Client: The target is an RTX toxin-activating lysine-acyltransferase from Betaproteobacteria, or possibly one domain of it: MNAHAPSIAIVAPGLIEQRWNEAEVLGSAVWLWMHSASHRDFPLHTLPTLLLPAIKHRQFILASQADKPVFYLSWANFDLQAERRYLSNNPLSMPEADWNCGDRQWLLDWVAPFGHTQAMSRMLKRRLFANRCLRTLYHRGNERGFRIKHFRGSAVLPAQAREWFESHPVAYPDQSSPD

The starting binder is a nanobody, numbered sequentially along its chain: QVQLVESGGGPVEAGGSLRLSCAASGRDFSYAFMAWFRQAPGKEREFLSVLTASGDTLSIADSVKGRFTMSRDPAKITVYLQMNGLKPEDTAVYYCAARLPGFVNGIGLEPRYDDWGQGTQVTVSS

Backbone model:
Amino acid sequence: MNAHAPSIAIVAPGLIEQRWNEAEVLGSAVWLWMHSASHRDFPLHTLPTLLLPAIKHRQFILASQADKPVFYLSWANFDLQAERRYLSNNPLSMPEADWNCGDRQWLLDWVAPFGHTQAMSRMLKRRLFANRCLRTLYHRGNERGFRIKHFRGSAVLPAQAREWFESHPVAYPDQSSPD
Amino acid sequence: QVQLVESGGGPVEAGGSLRLSCAASGRDFSYAFMAWFRQAPGKEREFLSVLTASGDTLSIADSVKGRFTMSRDPAKITVYLQMNGLKPEDTAVYYCAARLPGFVNGIGLEPRYDDWGQGTQVTVSS
């Protein structure tokens, strides 16, 4: 409810029936990468693996304000084996077939170089992913490994979310701990 | 395959300085983000600083801000951690880590690091 803020236009053809253009989305996503300190140093040859498959599968959200891109997000829908591969390997080795092969949704790329993270997180929880349970992989700076965050949309009851996550246990690649 | 080898650790007096080096081999690290971590005995590993592939400091921990500085040489072969104003609480094993291009996961949280060195010991006497 931001009566004084510019409206945000959403392109998300996998979630909303709308006209869209693949090249425009790709251009906007690359433009956002260029403004992101975490992405701008990536070489061009990474785009077909890290960026383009999400766009081709319509597994992205692009947000713009006053005709300028401000936010890009991608996700994958893994089966058990694809999830295991994702957790085991660097994303540059991810096959395109893994992007949409199951019901285990994971947020992958999050590009918000102009400070829109809180607003977009709220929009996802309340609207676009309101009925979703999904995961994201992240690291705290104090860990060698990775951590997994669970996301529950606002329309999913806590008990329903608990049941979903319990019936889809994380496909950890190796349960043996180093001493 | 990939190896990261830290050096430059050792004993140092409180208030002193050390410069750690991290030599990378086995792959092209020109696109990698490079980071330093440390782990004191009985404590969890602590993130210190991360340098972008182009040589800019992306993030630095508050506990060392103003005292520690990362850099990398123009050829991007070696990464350094300059440590000034050392305190006994800086005593730890210092690790170099690298991450390759990948997804920036979740709500902009730090992504995982693909490669780690074996560490170099820094001991600060009071």

Where do they meet?

Consultant: The binder's CDR3 lies among target L50, Y86, W99 and the strands bearing L108–W110 and T136–H139. CDR1 and CDR2 meet the target's A37–P43 loop, and the framework meets its G141–R144 stretch. All structures and binding effects here are predictions, not experimental results.

Client: What does L100→P + E110→D do to the binder?

Consultant: Computed binding is essentially unchanged, so the start remains the incumbent. Proline grazes target N90 as leucine does. D110 gives up the backbone hydrogen bond with target H139, which suggests that bond is dispensable.

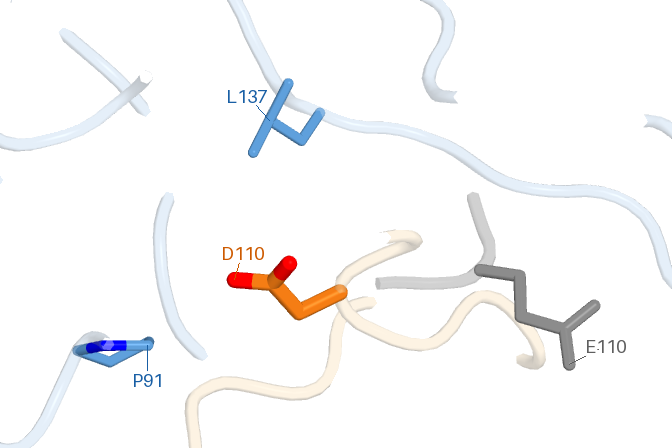
E110→D near target P91 and L137, with the old side chain gray, the new one orange and target residues blue. Throughout, dashed lines are the polar contacts of just the one model drawn; the text follows the consensus of the predictions, so the two can differ.

Client: And E110→D + Y113→K?

Consultant: The predicted effect is neutral. D110 trades the H139 bond for contact with target F146. Where Y113 only brushes target H139, lysine lies against target L87 and hydrogen-bonds to the Y86 backbone. These gains and losses may cancel.

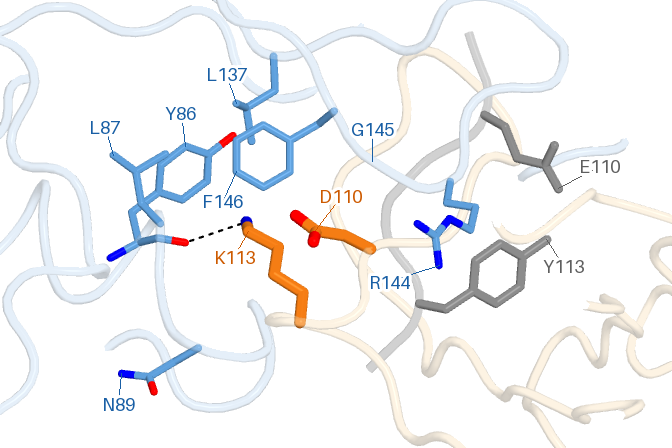
E110→D + Y113→K with target Y86, L87 and F146.

Client: Suppose we take T52→S + E110→D + Y113→K.

Consultant: It matches the incumbent in silico, although the pose shifts. In CDR2, serine skims target A37 and D41 just as threonine does. D110 and K113 repeat their previous contacts, with K113 also reaching target S88.

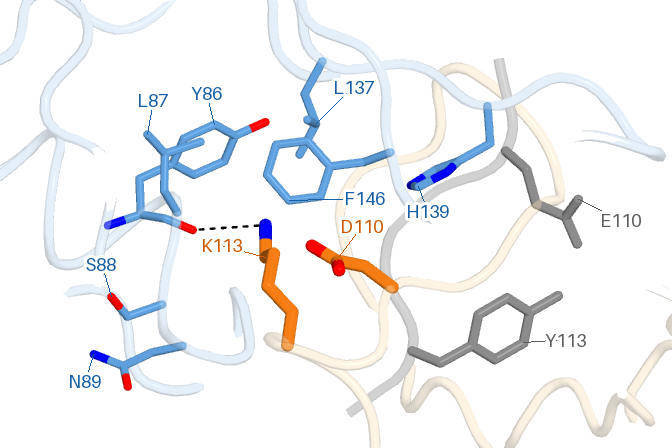
Y113→K + E110→D with target Y86, L87, S88 and F146.

Client: What about L109→M + E110→F?

Consultant: Computed binding holds level. M109 rests on target Y138, where leucine only grazes H139. F110 keeps the backbone bond and adds contact with target R140 and G141. Covering more surface does not automatically help.

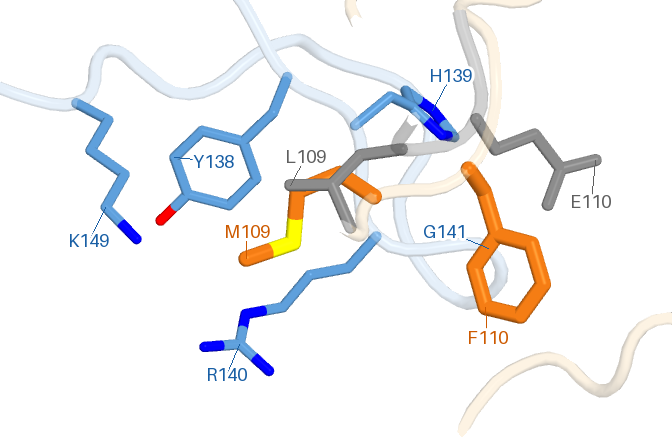
E110→F + L109→M beside target Y138–G141.

Client: How does L109→I + E110→D + Y113→K fare?

Consultant: No real change is predicted. The backbone bond to target H139 passes from binder position 110 to I109, and binder N105 trades its bond to target L137 for contact with W110. K113 finds no lasting partner, so its placement seems to depend on context.

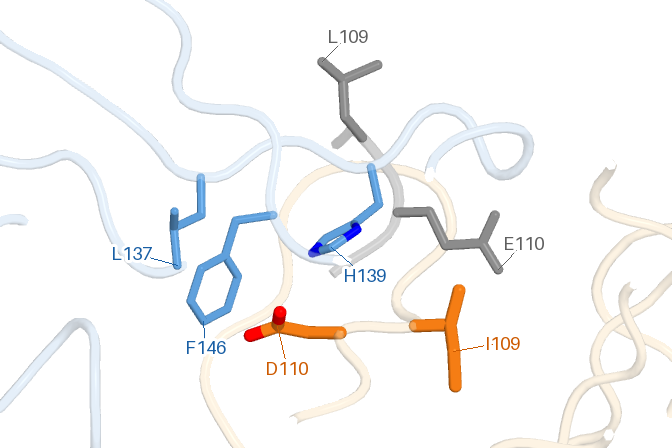
E110→D + L109→I near target L137, H139 and F146.

Client: What happens with L58→W + N105→D + G106→R?

Consultant: The predicted effect is again neutral. W58 settles against target A37, and D105 moves from the target's L137 backbone to Y138 and H139. R106 gains packing on target W110 and a hydrogen bond to S121, but nearby target K149 shares its positive charge and may offset that.

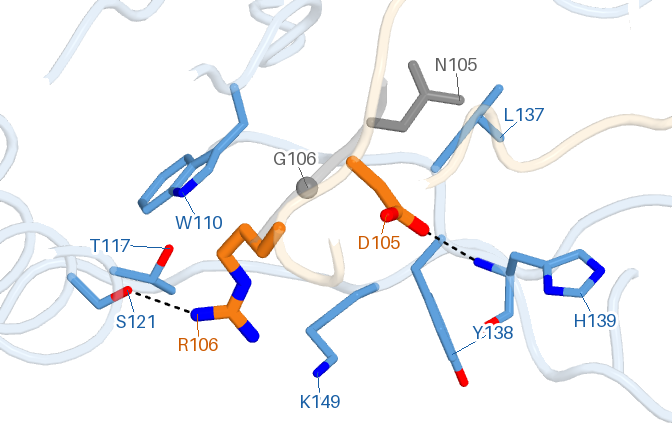
N105→D + G106→R with target W110, S121, H139 and K149.

Client: And R99→Q + G108→P + E110→D?

Consultant: This step is predicted to improve binding and becomes the incumbent. None of the new residues holds a steady target contact, and the H139 bond from position 110 is lost, so their contacts don't explain it. Proline may stiffen CDR3, and nearby N105 moves from target L137 to W110, but no single replacement can be credited.

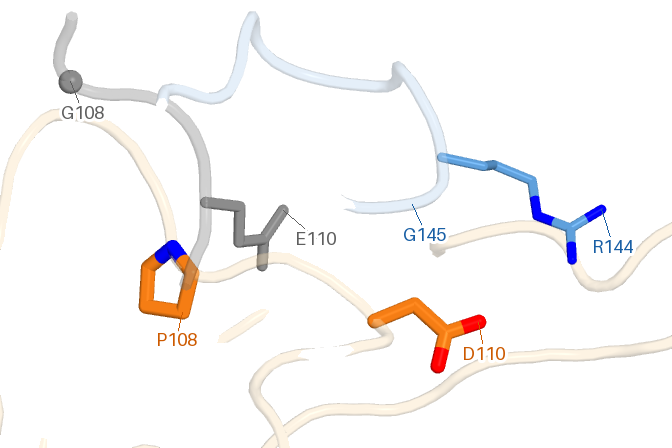
E110→D + G108→P near target R144 and G145.

Client: From there, what does T52→S + L100→P do?

Consultant: Computed binding goes up, and both are carried forward. S52 keeps threonine's hydrogen bond to target D41, and P100 stays against target N90. Elsewhere, binder E44 gains contact with target R144, while binder R112 and D114 each lose a hydrogen bond. Both replacements appeared in neutral steps, so the benefit probably depends on their pairing or the altered CDR3.

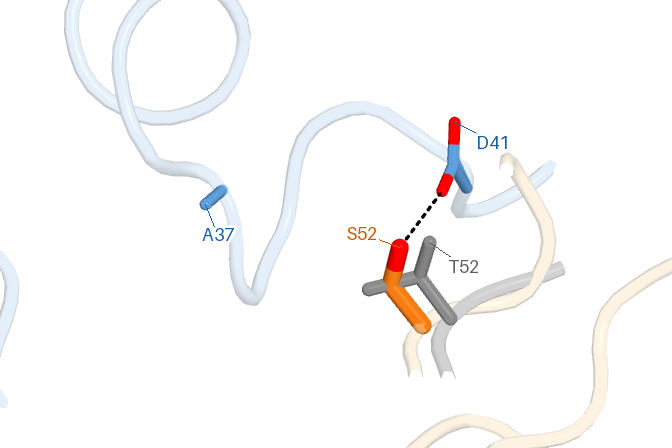
T52→S beside target A37 and D41.

Client: How about S54→H + G102→L + Y113→F?

Consultant: The predicted effect is strongly negative, with no reliable pose to inspect. In the incumbent, S54 hydrogen-bonds to target D41, G102 sits near target F42, L50 and P91, and Y113 lies on target N89 and N90. Extra bulk at 54 or 102 could crowd the interface, but the cause is unresolved.

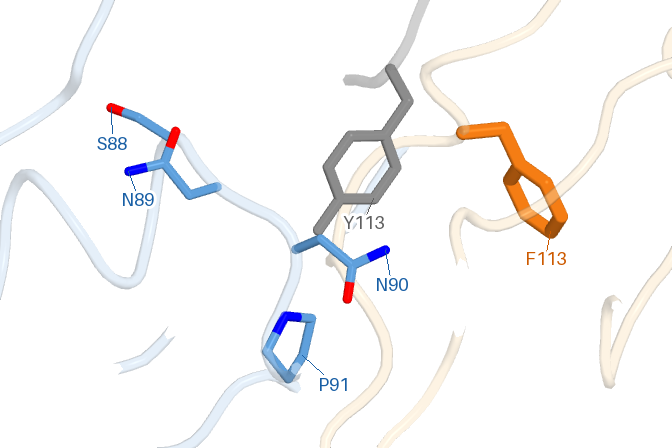
Y113→F near target S88–P91, laid onto the incumbent's pose.

Client: What of A53→Y + F103→L + N105→V?

Consultant: It underperforms badly in silico and has no dependable placement. The incumbent's F103 fills a largely hydrophobic pocket lined by target L50, Y86, P91, M94, W99, L108 and D109, which leucine may underfill. Valine also cannot make N105's hydrogen bond to target T136, and tyrosine may crowd target D41.

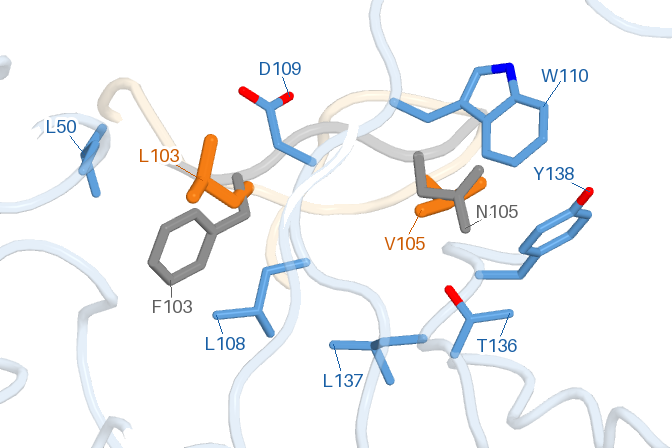
F103→L + N105→V with target L50, L108, W110 and T136.

Client: And P100→L + P108→G + D110→E?

Consultant: Computed binding goes down sharply, and the pose shifts. L100 still meets target N90, G108 loses a faint contact with target S38, and E110 moves from target F146 to H139. Some earlier hydrogen bonds return, but binder N105 and I107 lose their packing on target W110 and H139. Since this step restores the starting residues, the prolines and aspartate may jointly set a favorable loop shape.

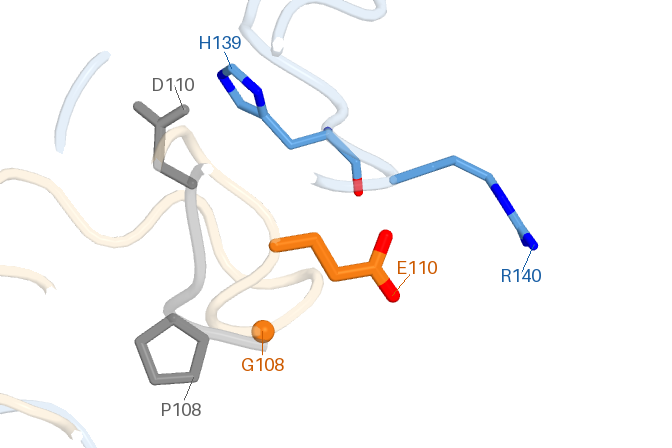
D110→E + P108→G near target H139 and R140.

Client: What follows from F33→W + S59→E + N105→T?

Consultant: It is predicted to impair binding. In CDR1, W33 keeps the contacts with target S38 and F42, while E59 loses serine's light touch on target R140 and G141. T105 abandons target W110 and T136 for L108 and the L137 backbone. That exchange may be costly, though it is not isolated.

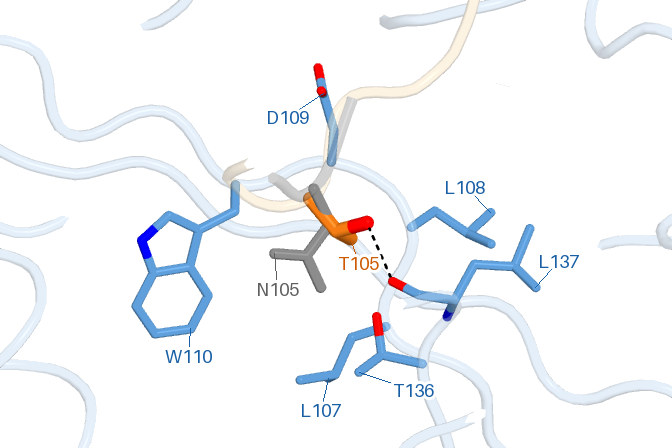
N105→T with target L108, W110, T136 and L137.

Client: How does S54→T + F103→N + P108→K compare?

Consultant: It is predicted to destabilize the complex severely, leaving the pose uncertain. A small polar asparagine seems ill suited to the pocket around F103. Threonine's branch could also disturb the bonds to target D41, and lysine removes proline's restraint on the loop.

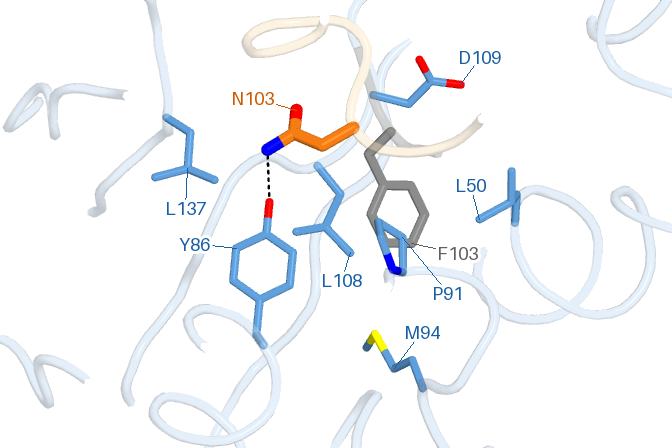
F103→N among target L50, Y86, M94 and L108.

Client: And D56→F + F103→V + N105→A?

Consultant: Computed binding goes far down, again without a trustworthy pose. The step removes the groups behind D56's salt bridge to target R40 and N105's bond to target T136, and valine is much shorter than the ring it replaces. Any of these could contribute.

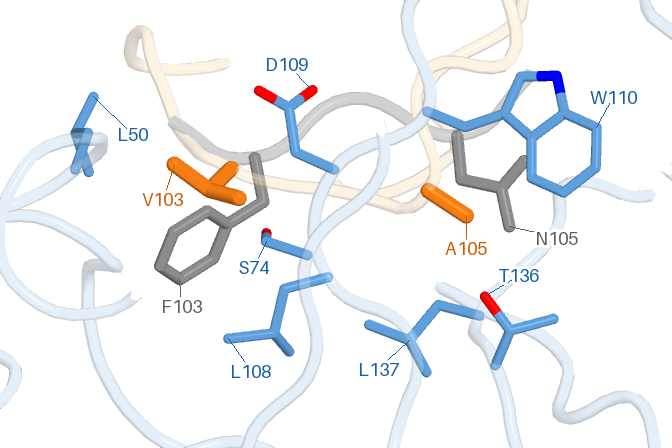
F103→V + N105→A with target L50, L108, W110 and T136.

Client: What about S54→G + F103→L + V104→I?

Consultant: The predicted effect is heavily negative, and no convincing arrangement emerges. Glycine lacks the hydroxyl that meets target D41. Isoleucine adds bulk where V104 fits against target S38 and H39 and bonds through its backbone to D109 and W110. Every step replacing F103 fares this poorly, which implicates the ring, although other replacements always accompany its loss.

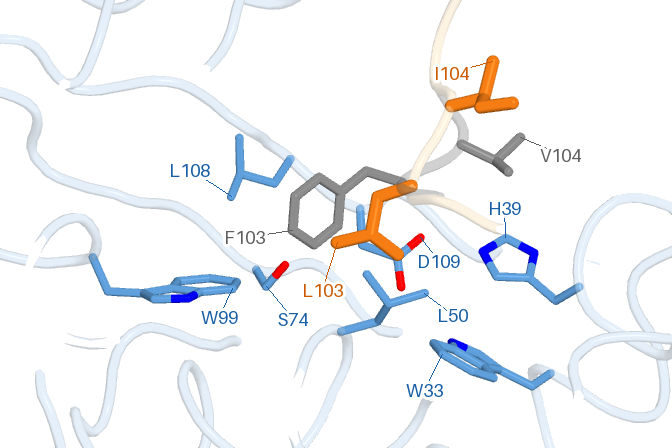
F103→L + V104→I with target H39, L50, W99 and L108.

Client: And L109→I + Y113→K + D114→A?

Consultant: It outperforms the incumbent in silico and takes its place. I109 preserves the backbone bond to target H139. Where tyrosine rests on target N89 and N90, K113 stretches along L87–N89 and bonds to the Y86 backbone, while binder R112 loses its bond to L87. Neither residue at 114 holds a target contact. Lysine's reach suits this spot, but it also featured in neutral steps, so the credit belongs to the combination.

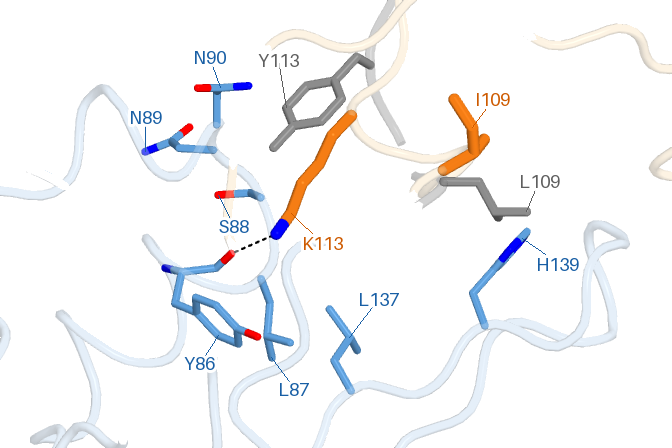
Y113→K + L109→I with target Y86–N90 and H139.

Client: Which design comes out best overall?

Consultant: This one, carrying T52→S + R99→Q + L100→P + G108→P + L109→I + E110→D + Y113→K + D114→A. It is predicted to bind far better than the start, with a confidently modelled interface: QVQLVESGGGPVEAGGSLRLSCAASGRDFSYAFMAWFRQAPGKEREFLSVLSASGDTLSIADSVKGRFTMSRDPAKITVYLQMNGLKPEDTAVYYCAAQPPGFVNGIPIDPRKADWGQGTQVTVSS

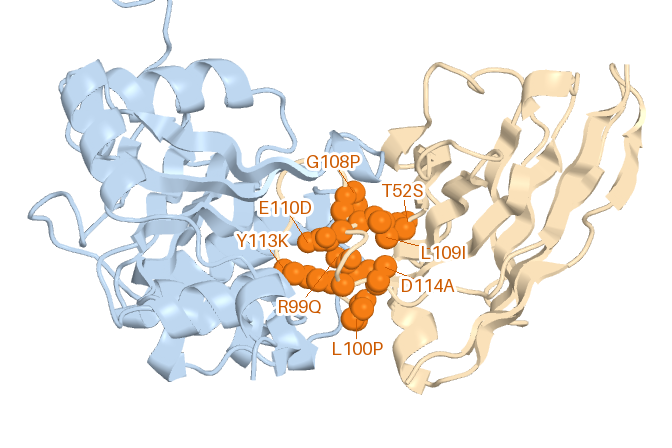
The final complex, with the target pale blue, the binder pale orange and side chains that differ from the start as orange spheres.

Client: So what does this target want from a binder?

Consultant: The predictions favor an aromatic anchor, F103, in the target's hydrophobic pocket, with V104 pairing its backbone with target W110 and N105 bonding to target T136. They favor small CDR2 residues, S52, A53 and S54, offering hydrogen bonds to target D41. Binder Y31 and F33 cover the same target loop, while framework F47 meets target G141 and E44 forms a salt bridge with target R144.

In CDR3, they favor P100, P108 and D110 together, a backbone bond from 109 to target H139, and a long lysine at 113 alongside I109 and A114. They disfavor combinations that shrink F103, replace S54 or undo that proline-containing set, and extra contacts alone are no guarantee of better predicted binding.